# A minibinder on the strands and loops of RimM

The starting binder covered a surface of strands and loops on ribosome maturation factor RimM from a Spirochaetota bacterium, where aromatic and aliphatic patches lay among acidic side chains. The 70-residue minibinder set a short strand along one part of this surface and two helices across another.

Target sequence: MSSKEYFRIGVISGIHGLDGCLKVHIITDFPERFSGDVPVYVNIRGHYKAFTITGFTFAAKRTGYMYLDGIHDVTAANAIKGCEIFIDSGDTEVTLEPDSYHYSAIIGCTVYYNNTIFGHVTDIIQTGAADTLVLKTPEGKEYLIPFVESMVSTNRLHERILEIFPIEGLIE

Starting binder: QRSRYGYGYFFHRPRELTLDQMEELIRELFEFVRRRYAKEKEIRDQLIEQLKRFQSAVQRLKEEERKKNQ

Predicted complex (target, then binder):
Amino acid sequence: MSSKEYFRIGVISGIHGLDGCLKVHIITDFPERFSGDVPVYVNIRGHYKAFTITGFTFAAKRTGYMYLDGIHDVTAANAIKGCEIFIDSGDTEVTLEPDSYHYSAIIGCTVYYNNTIFGHVTDIIQTGAADTLVLKTPEGKEYLIPFVESMVSTNRLHERILEIFPIEGLIE
Amino acid sequence: QRSRYGYGYFFHRPRELTLDQMEELIRELFEFVRRRYAKEKEIRDQLIEQLKRFQSAVQRLKEEERKKNQ
């Protein structure tokens, strides 16, 4: 039985800014693999080098922006541009907990408030205790709502629908 | 549109936040809105107004808790 096997999770597709930020094309269907809970491995000309993710920001269309330990400037980032990103199969024991959601299952969902179409999810902001949804109404107004069970129901997620129950005053 | 505070493919939905957690969340969101929408005055101002209402709602809930504990 193999003790080490690498699974591809992304590709470093570019460099962003001057501080070592890496643009990533996301390949995995399990984006929590960019959480930083386990090391990632960059294949540099056939040699897998371990890194710790120190920051990851997801963008639309399977794009993310990643910081790695030791990659702090353009020179270091250029050295690994174009390289593929992997995790060790032994580290793939990340199990979806109940009430865990793919960003792709949430982005674009139609949002209902008081049984009426309110808008749709355009973005998800990573914040401390909970992530926050960015909602956009048909009129173009944007709203922020914490993604918590008490305010956002996922009971109709299989229909690509979220129902919101904001605290009094949040929307109004 | 790219965001420094984007999202994982997977994220957890907690049942509820404590009032202290909501206050910290609101602080983070003010900072995010000021940066993300720095050049989009109408959207920024509308979101800041929403966050002020959110902050007021949290303060109202904290006051209600204090009264229950008396």

All structures and binding outcomes here were predicted computationally, and none was measured. Each step made several swaps in the parent, the best design so far, and they were carried forward only if they improved on it. Swapped residues belong to the binder, and the partners they touched belong to the target.

## The binder's strand and its flanks

Step 1 made Y5→S, Y7→R and E16→K. Y5 had no steady partner, Y7 rested on target F58, and E16 grazed V148 and S150. Predicted affinity was essentially unchanged. R7 only brushed F58, suggesting that aromatic packing there was dispensable.

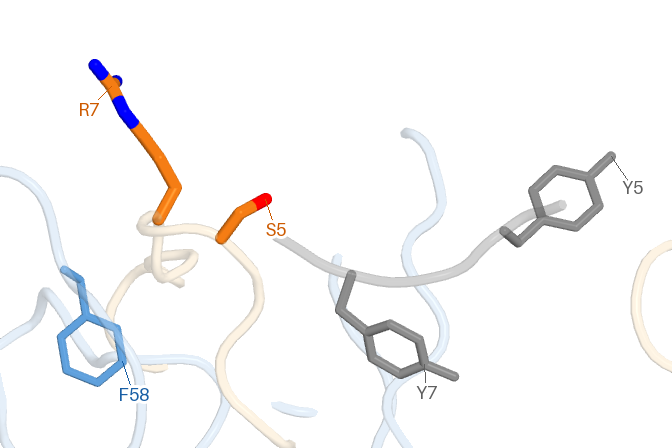
Y7→R and Y5→S with target F58, showing old side chains in gray, new ones in orange and target residues in blue. The close-ups each come from a single predicted structure, whose polar contacts are dashed; some don't hold up in repeat predictions, and the text doesn't count them.

Step 2 combined R2→L, R15→L and V33→A. R2 was free of the target, R15 made backbone hydrogen bonds with E149 and S150, and V33 grazed L144. Computed binding went down. L15 kept those bonds, but A33 lost touch and binder Q50 lost its bond to target L170. The smaller alanine may have loosened the helices.

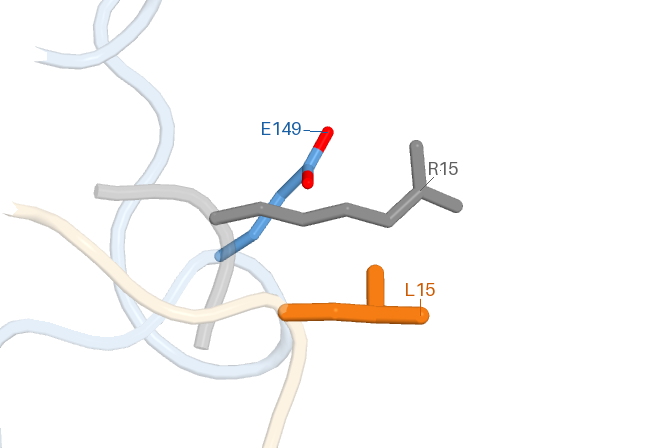
R15→L beside target E149.

Step 3 introduced Y7→H, Y9→R and F11→Y. Y7 touched target F58, Y9 lay on P31 and Y103, and F11 filled a pocket of Y101, Y103, I106, I124, D131 and F147. The variant matched the parent in silico. Y11 stayed in the pocket, although the backbone bonds to Y101 and Y103 vanished. The contacts did not explain this tolerance.

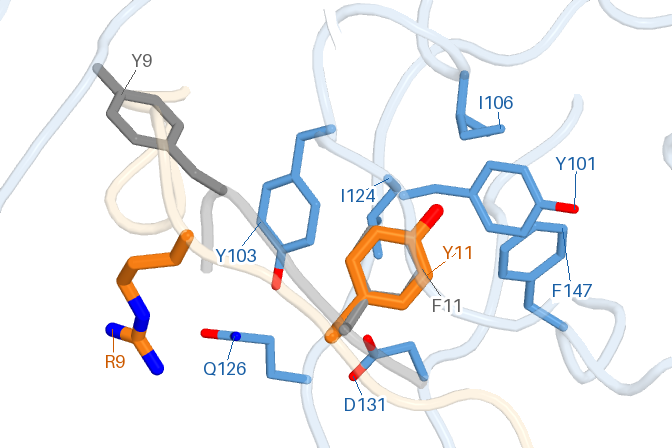
F11→Y and Y9→R with target Y101, Y103, I124 and F147.

Step 4 made F10→Y, F11→Y and Y37→H. Beside the pocket-bound F11, F10 touched target P31, E32, L96, Y101 and H102, while Y37 hydrogen-bonded to E142. Predicted affinity was far lower. Y10 retained only E32, and H37 disengaged. Since Y11 had been tolerated before, these losses seemed the likelier causes.

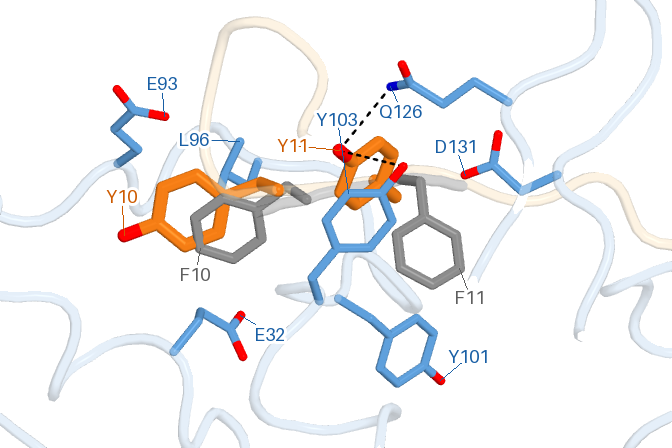
F11→Y and F10→Y with target E32, Y101, Y103 and D131.

## The binder's connecting loop and second helix

Step 5 brought R15→W, L17→R and E28→R. R15 bonded to target E149 and S150, L17 sat on A129, A130 and V148, and E28 engaged T127 and G128. The set was computed to be unfavorable. The pose shifted, W15 lost the backbone bonds, R28 held T127, and R17 left the surface. Arginine probably suited leucine's nonpolar patch poorly.

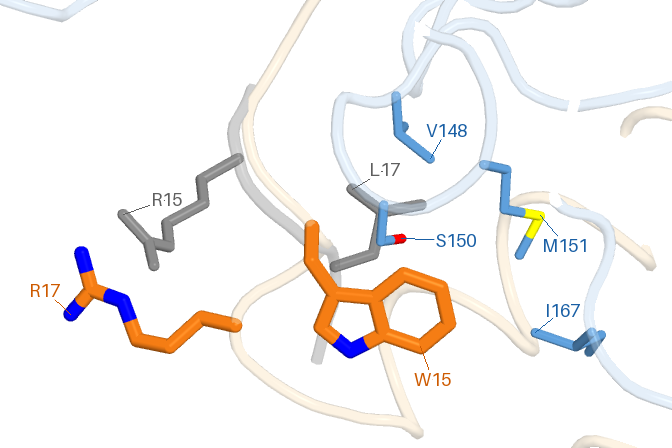
R15→W and L17→R with target V148, S150, M151 and I167.

Step 6 joined R2→A, at a free position, to L25→F and L29→F. L25 touched target T127 and P146, and L29 touched I125, T127, T132 and L144. Computed binding fell sharply. Both rings found contacts, but binder F10 and F11 stopped packing against target Y101. Extra bulk beneath the helix may have disturbed the strand.

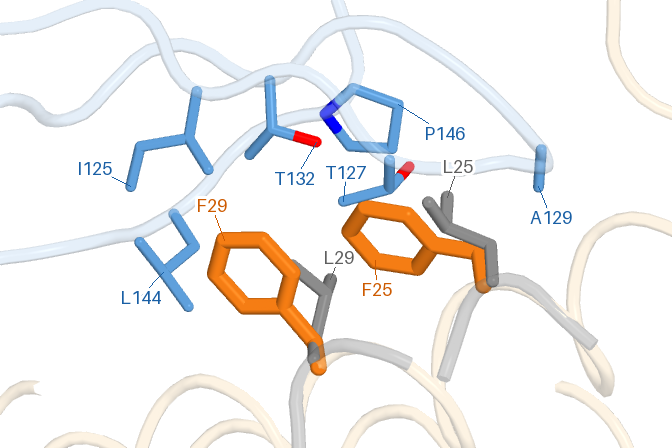
L29→F and L25→F with target I125, T132, L144 and P146.

Step 7 made Y7→L, F11→Y and L25→S, changing residues on target F58, the I124 pocket and P146, respectively. It underperformed in silico. L7 gained a backbone bond to F56, Y11 touched less of the pocket, and S25 bonded to T127 but left P146. A polar bond perhaps could not replace leucine's packing.

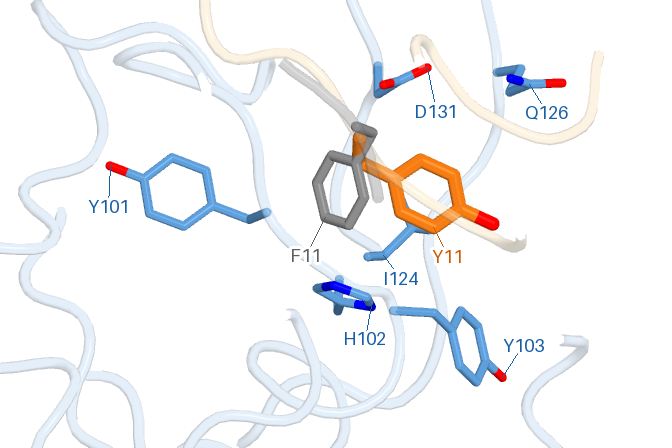
F11→Y among target Y101, Y103, I124 and D131.

## The pockets beside target Y101

Step 8 combined Y5→S, H12→V and P14→F. Y5 was unengaged, H12 bonded to target D99, and P14 touched A130 and V148 and bonded to E149. Predicted affinity was higher, and this design became the parent.

The strand slid by one residue. V12 took over the pocket and Y101 backbone bond from binder F11, while F10 paired with target Y103. F14 replaced binder R13 among target Y101, F147, V148, E149, V152 and T154. Valine's preference for strands and the ring's broad packing plausibly favored this register, though no swap was isolated.

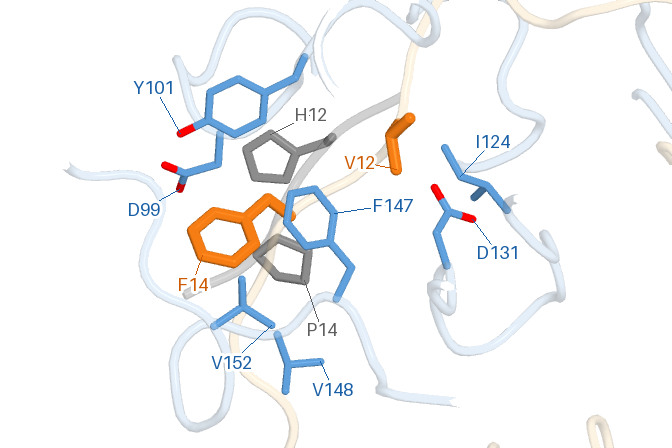
P14→F and H12→V with target Y101, I124, F147 and V152.

Step 9 made Y9→R, F14→R and Q46→R. Y9 now touched target Q126, F14 filled its new pocket, and Q46 grazed K141 and E142. Computed binding held level. R14 kept much of the packing and added a salt bridge to D99, which may have compensated for the ring. R46 lay near the similarly charged K141.

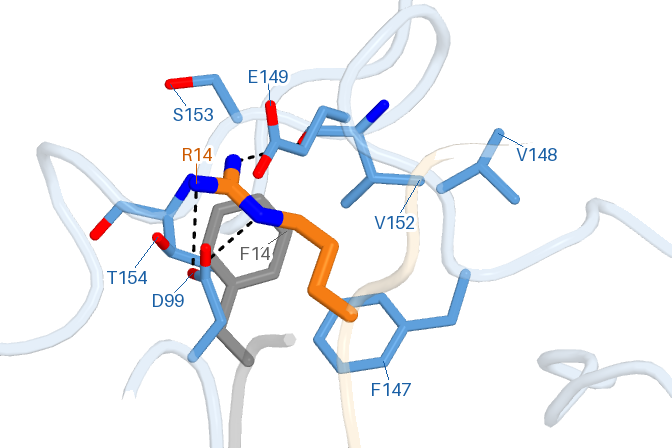
F14→R with target D99, F147, V148 and V152.

Step 10 introduced F11→E, R15→F and A57→V. F11 touched target H102 and Q126, R15 bonded to A129 and E149, and A57 met I167. The set was expected to be neutral. E11 kept the Q126 backbone bond and V57 stayed on I167. F15 lost its bonds, perhaps offset by a new one from binder E16 to target E149.

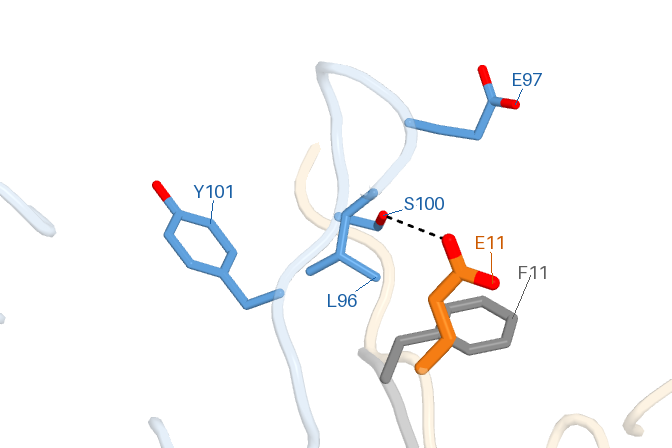
F11→E near target L96 and S100.

## The edges of the interface

Step 11 made E16→D, F32→L and L61→F. E16 lay near target E149, F32 on I125, and L61 on I167. These swaps were expected to hurt. Each kept its neighbor, but D16 pressed against the acidic E149, and binder L29 and R60 lost target I125 and E168, respectively. Charge repulsion or poorer helix seating could have been responsible.

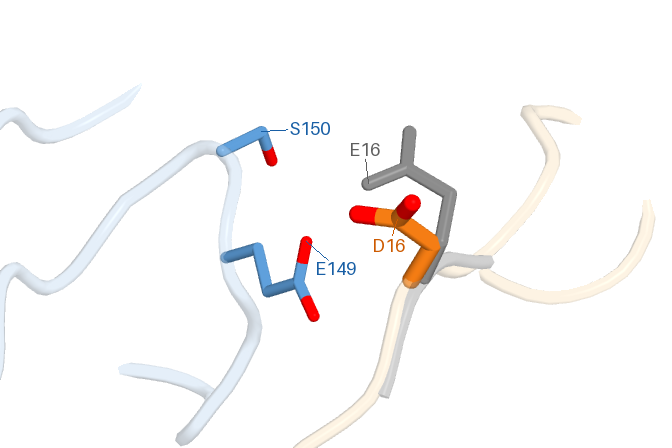
E16→D beside target E149 and S150.

Step 12 combined Y9→F, F10→M and V33→W. Y9 touched target Q126, F10 lay on P31 and F58, and V33 skimmed L144. The design underperformed by a wide margin in silico. M10 reached further, to I26, F34 and F56, while W33 had no steady partner. The contacts offered little explanation, although tryptophan may have crowded the binder's own helices.

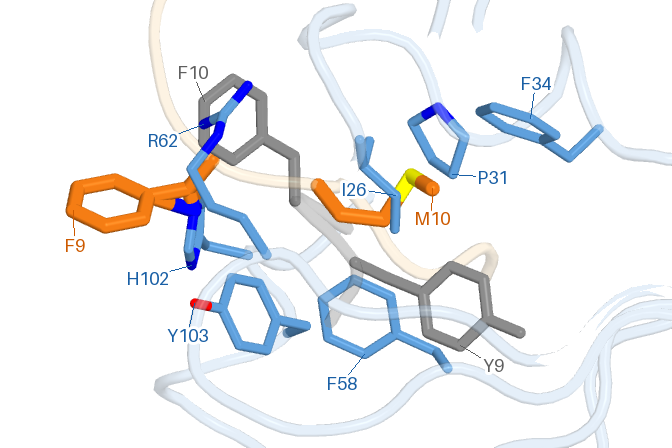
F10→M and Y9→F with target P31, F34, F58 and Y103.

Step 13 brought R2→Y, L17→Y and R60→T. R2 was free, L17 rested on target A130 and V148, and R60 bonded to the E168 backbone. Predicted affinity was much lower. Y2 reached target H16, Y17 bonded to A129 while binder R15 lost that bond, and T60 disengaged. Losing the E168 bond had been tolerated in step 10, so crowding at position 17 was a plausible cause.

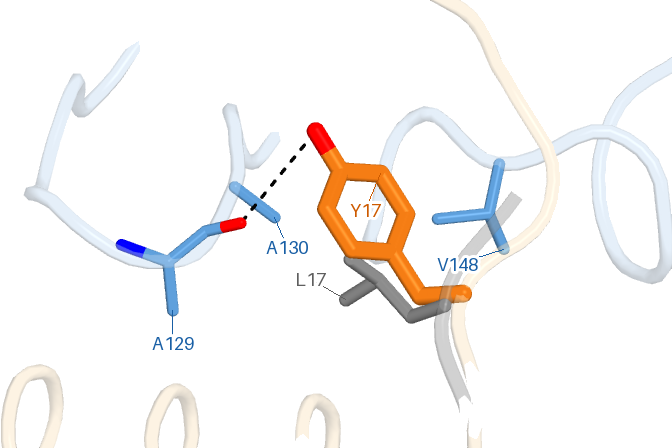
L17→Y with target A129, A130 and V148.

Step 14 made R2→Y, Y7→Q and Y9→L. R2 had no partner, Y7 touched target T57, and Y9 touched Q126. Computed binding stayed about the same. Y2 brushed T57, L9 brushed H102, and Q7 was free, suggesting that these side chains contributed little.

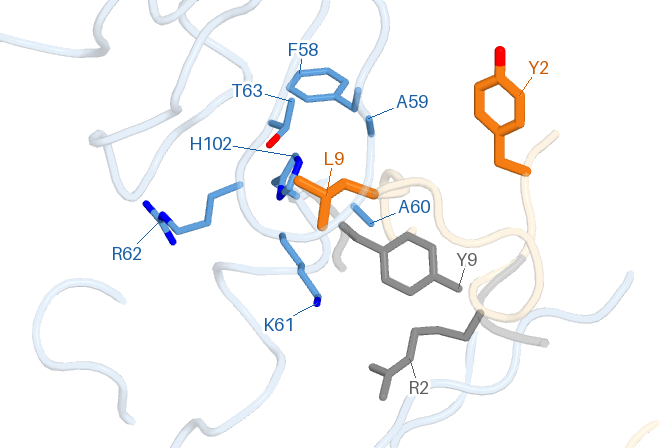
Y9→L and R2→Y with target F58 through T63 and H102.

## The binder's strand and helical face

Step 15 introduced F14→L, L25→Y and F54→Y. F14 occupied its pocket, L25 touched target A129, A130 and P146, and F54 covered P146, M151, I167 and L170. The combination was computed to be unfavorable. L14 lost Y101, V152 and T154, Y25 bonded to T132, and Y54 lost M151 and I167. An underfilled pocket and hydroxyls on nonpolar surfaces may both have mattered.

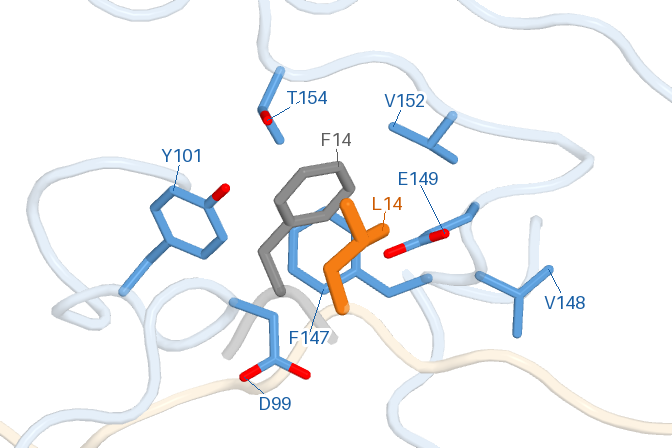
F14→L among target Y101, F147, V148 and V152.

Step 16 made Y7→R, F11→L and L47→F. Y7 touched target T57, F11 engaged H102 and Q126, and L47 lay on E142 and L144. The variant outperformed the parent in silico and replaced it. R7 was free, L11 added E32, and F47 added Y143. The pose shifted too, bringing binder F32 onto target T57. The ring at 47 may have covered the target strand more fully, but the credit could not be divided.

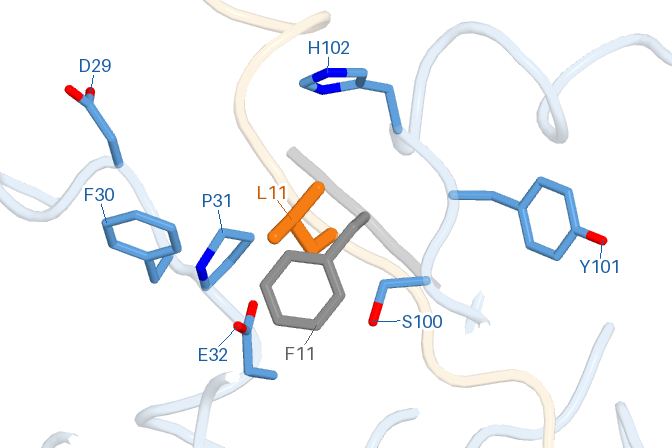
F11→L with target P31, E32 and H102.

Step 17 combined R13→L, R35→L and R36→M. R13 formed a salt bridge with target D131 and bonded to T127 and A130, R35 bonded to D19 and I71, and R36 bonded through its backbone to Y67. Computed binding went down. L35 and M36 disengaged, and L13 moved onto F147 and V148 as the strand slipped toward its original register. The arginines' polar contacts had probably helped hold the pose.

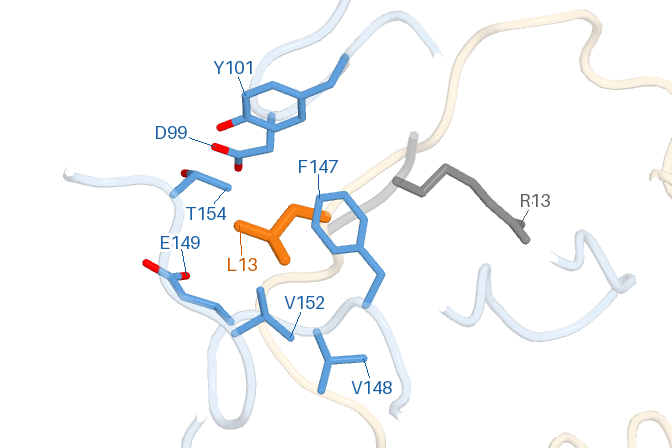
R13→L with target D99, F147, V148 and E149.

## The whole interface

The best design came from step 16, with predicted affinity far higher than at the start. It carried Y5→S, Y7→R, F11→L, H12→V, P14→F and L47→F.

Final binder: QRSRSGRGYFLVRFRELTLDQMEELIRELFEFVRRRYAKEKEIRDQFIEQLKRFQSAVQRLKEEERKKNQ

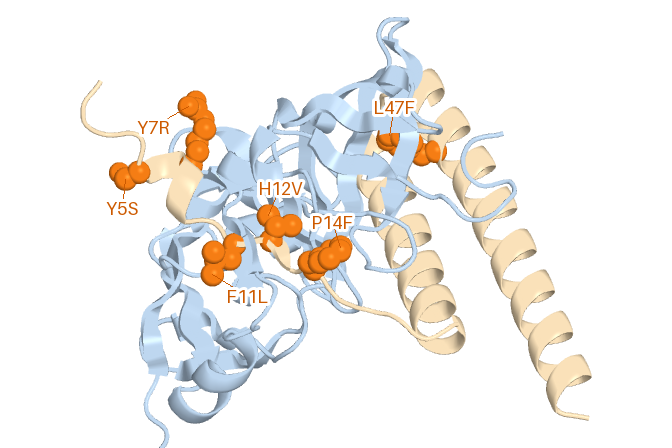
The final complex, with the target in pale blue, the binder in pale orange and side chains changed from the start as orange spheres.

Because swaps came in groups, preferences at single positions remained inferences. The predictions favored a binder strand paired with the backbone of target D99, Y101 and Y103. Along it, binder F10 lay on target P31 and F58, V12 filled the I124 pocket, and R13 met D131. Position 14 suited a large side chain, either phenylalanine or an arginine able to reach target D99.

Beyond the strand, the predictions favored leucines at binder positions 17, 25 and 29, valine at 33, and phenylalanines at 32, 47 and 54, with Q50 and R35 bonding to target backbone. Positions 5, 7, 9 and 11 appeared permissive. The changes to avoid, each seen only in designs with lower predicted affinity, were charge or bulk at 17, rings or serine at 25, resizing 33, replacing F10, leucine at 14, and removing the arginines at 13, 35 and 36 together.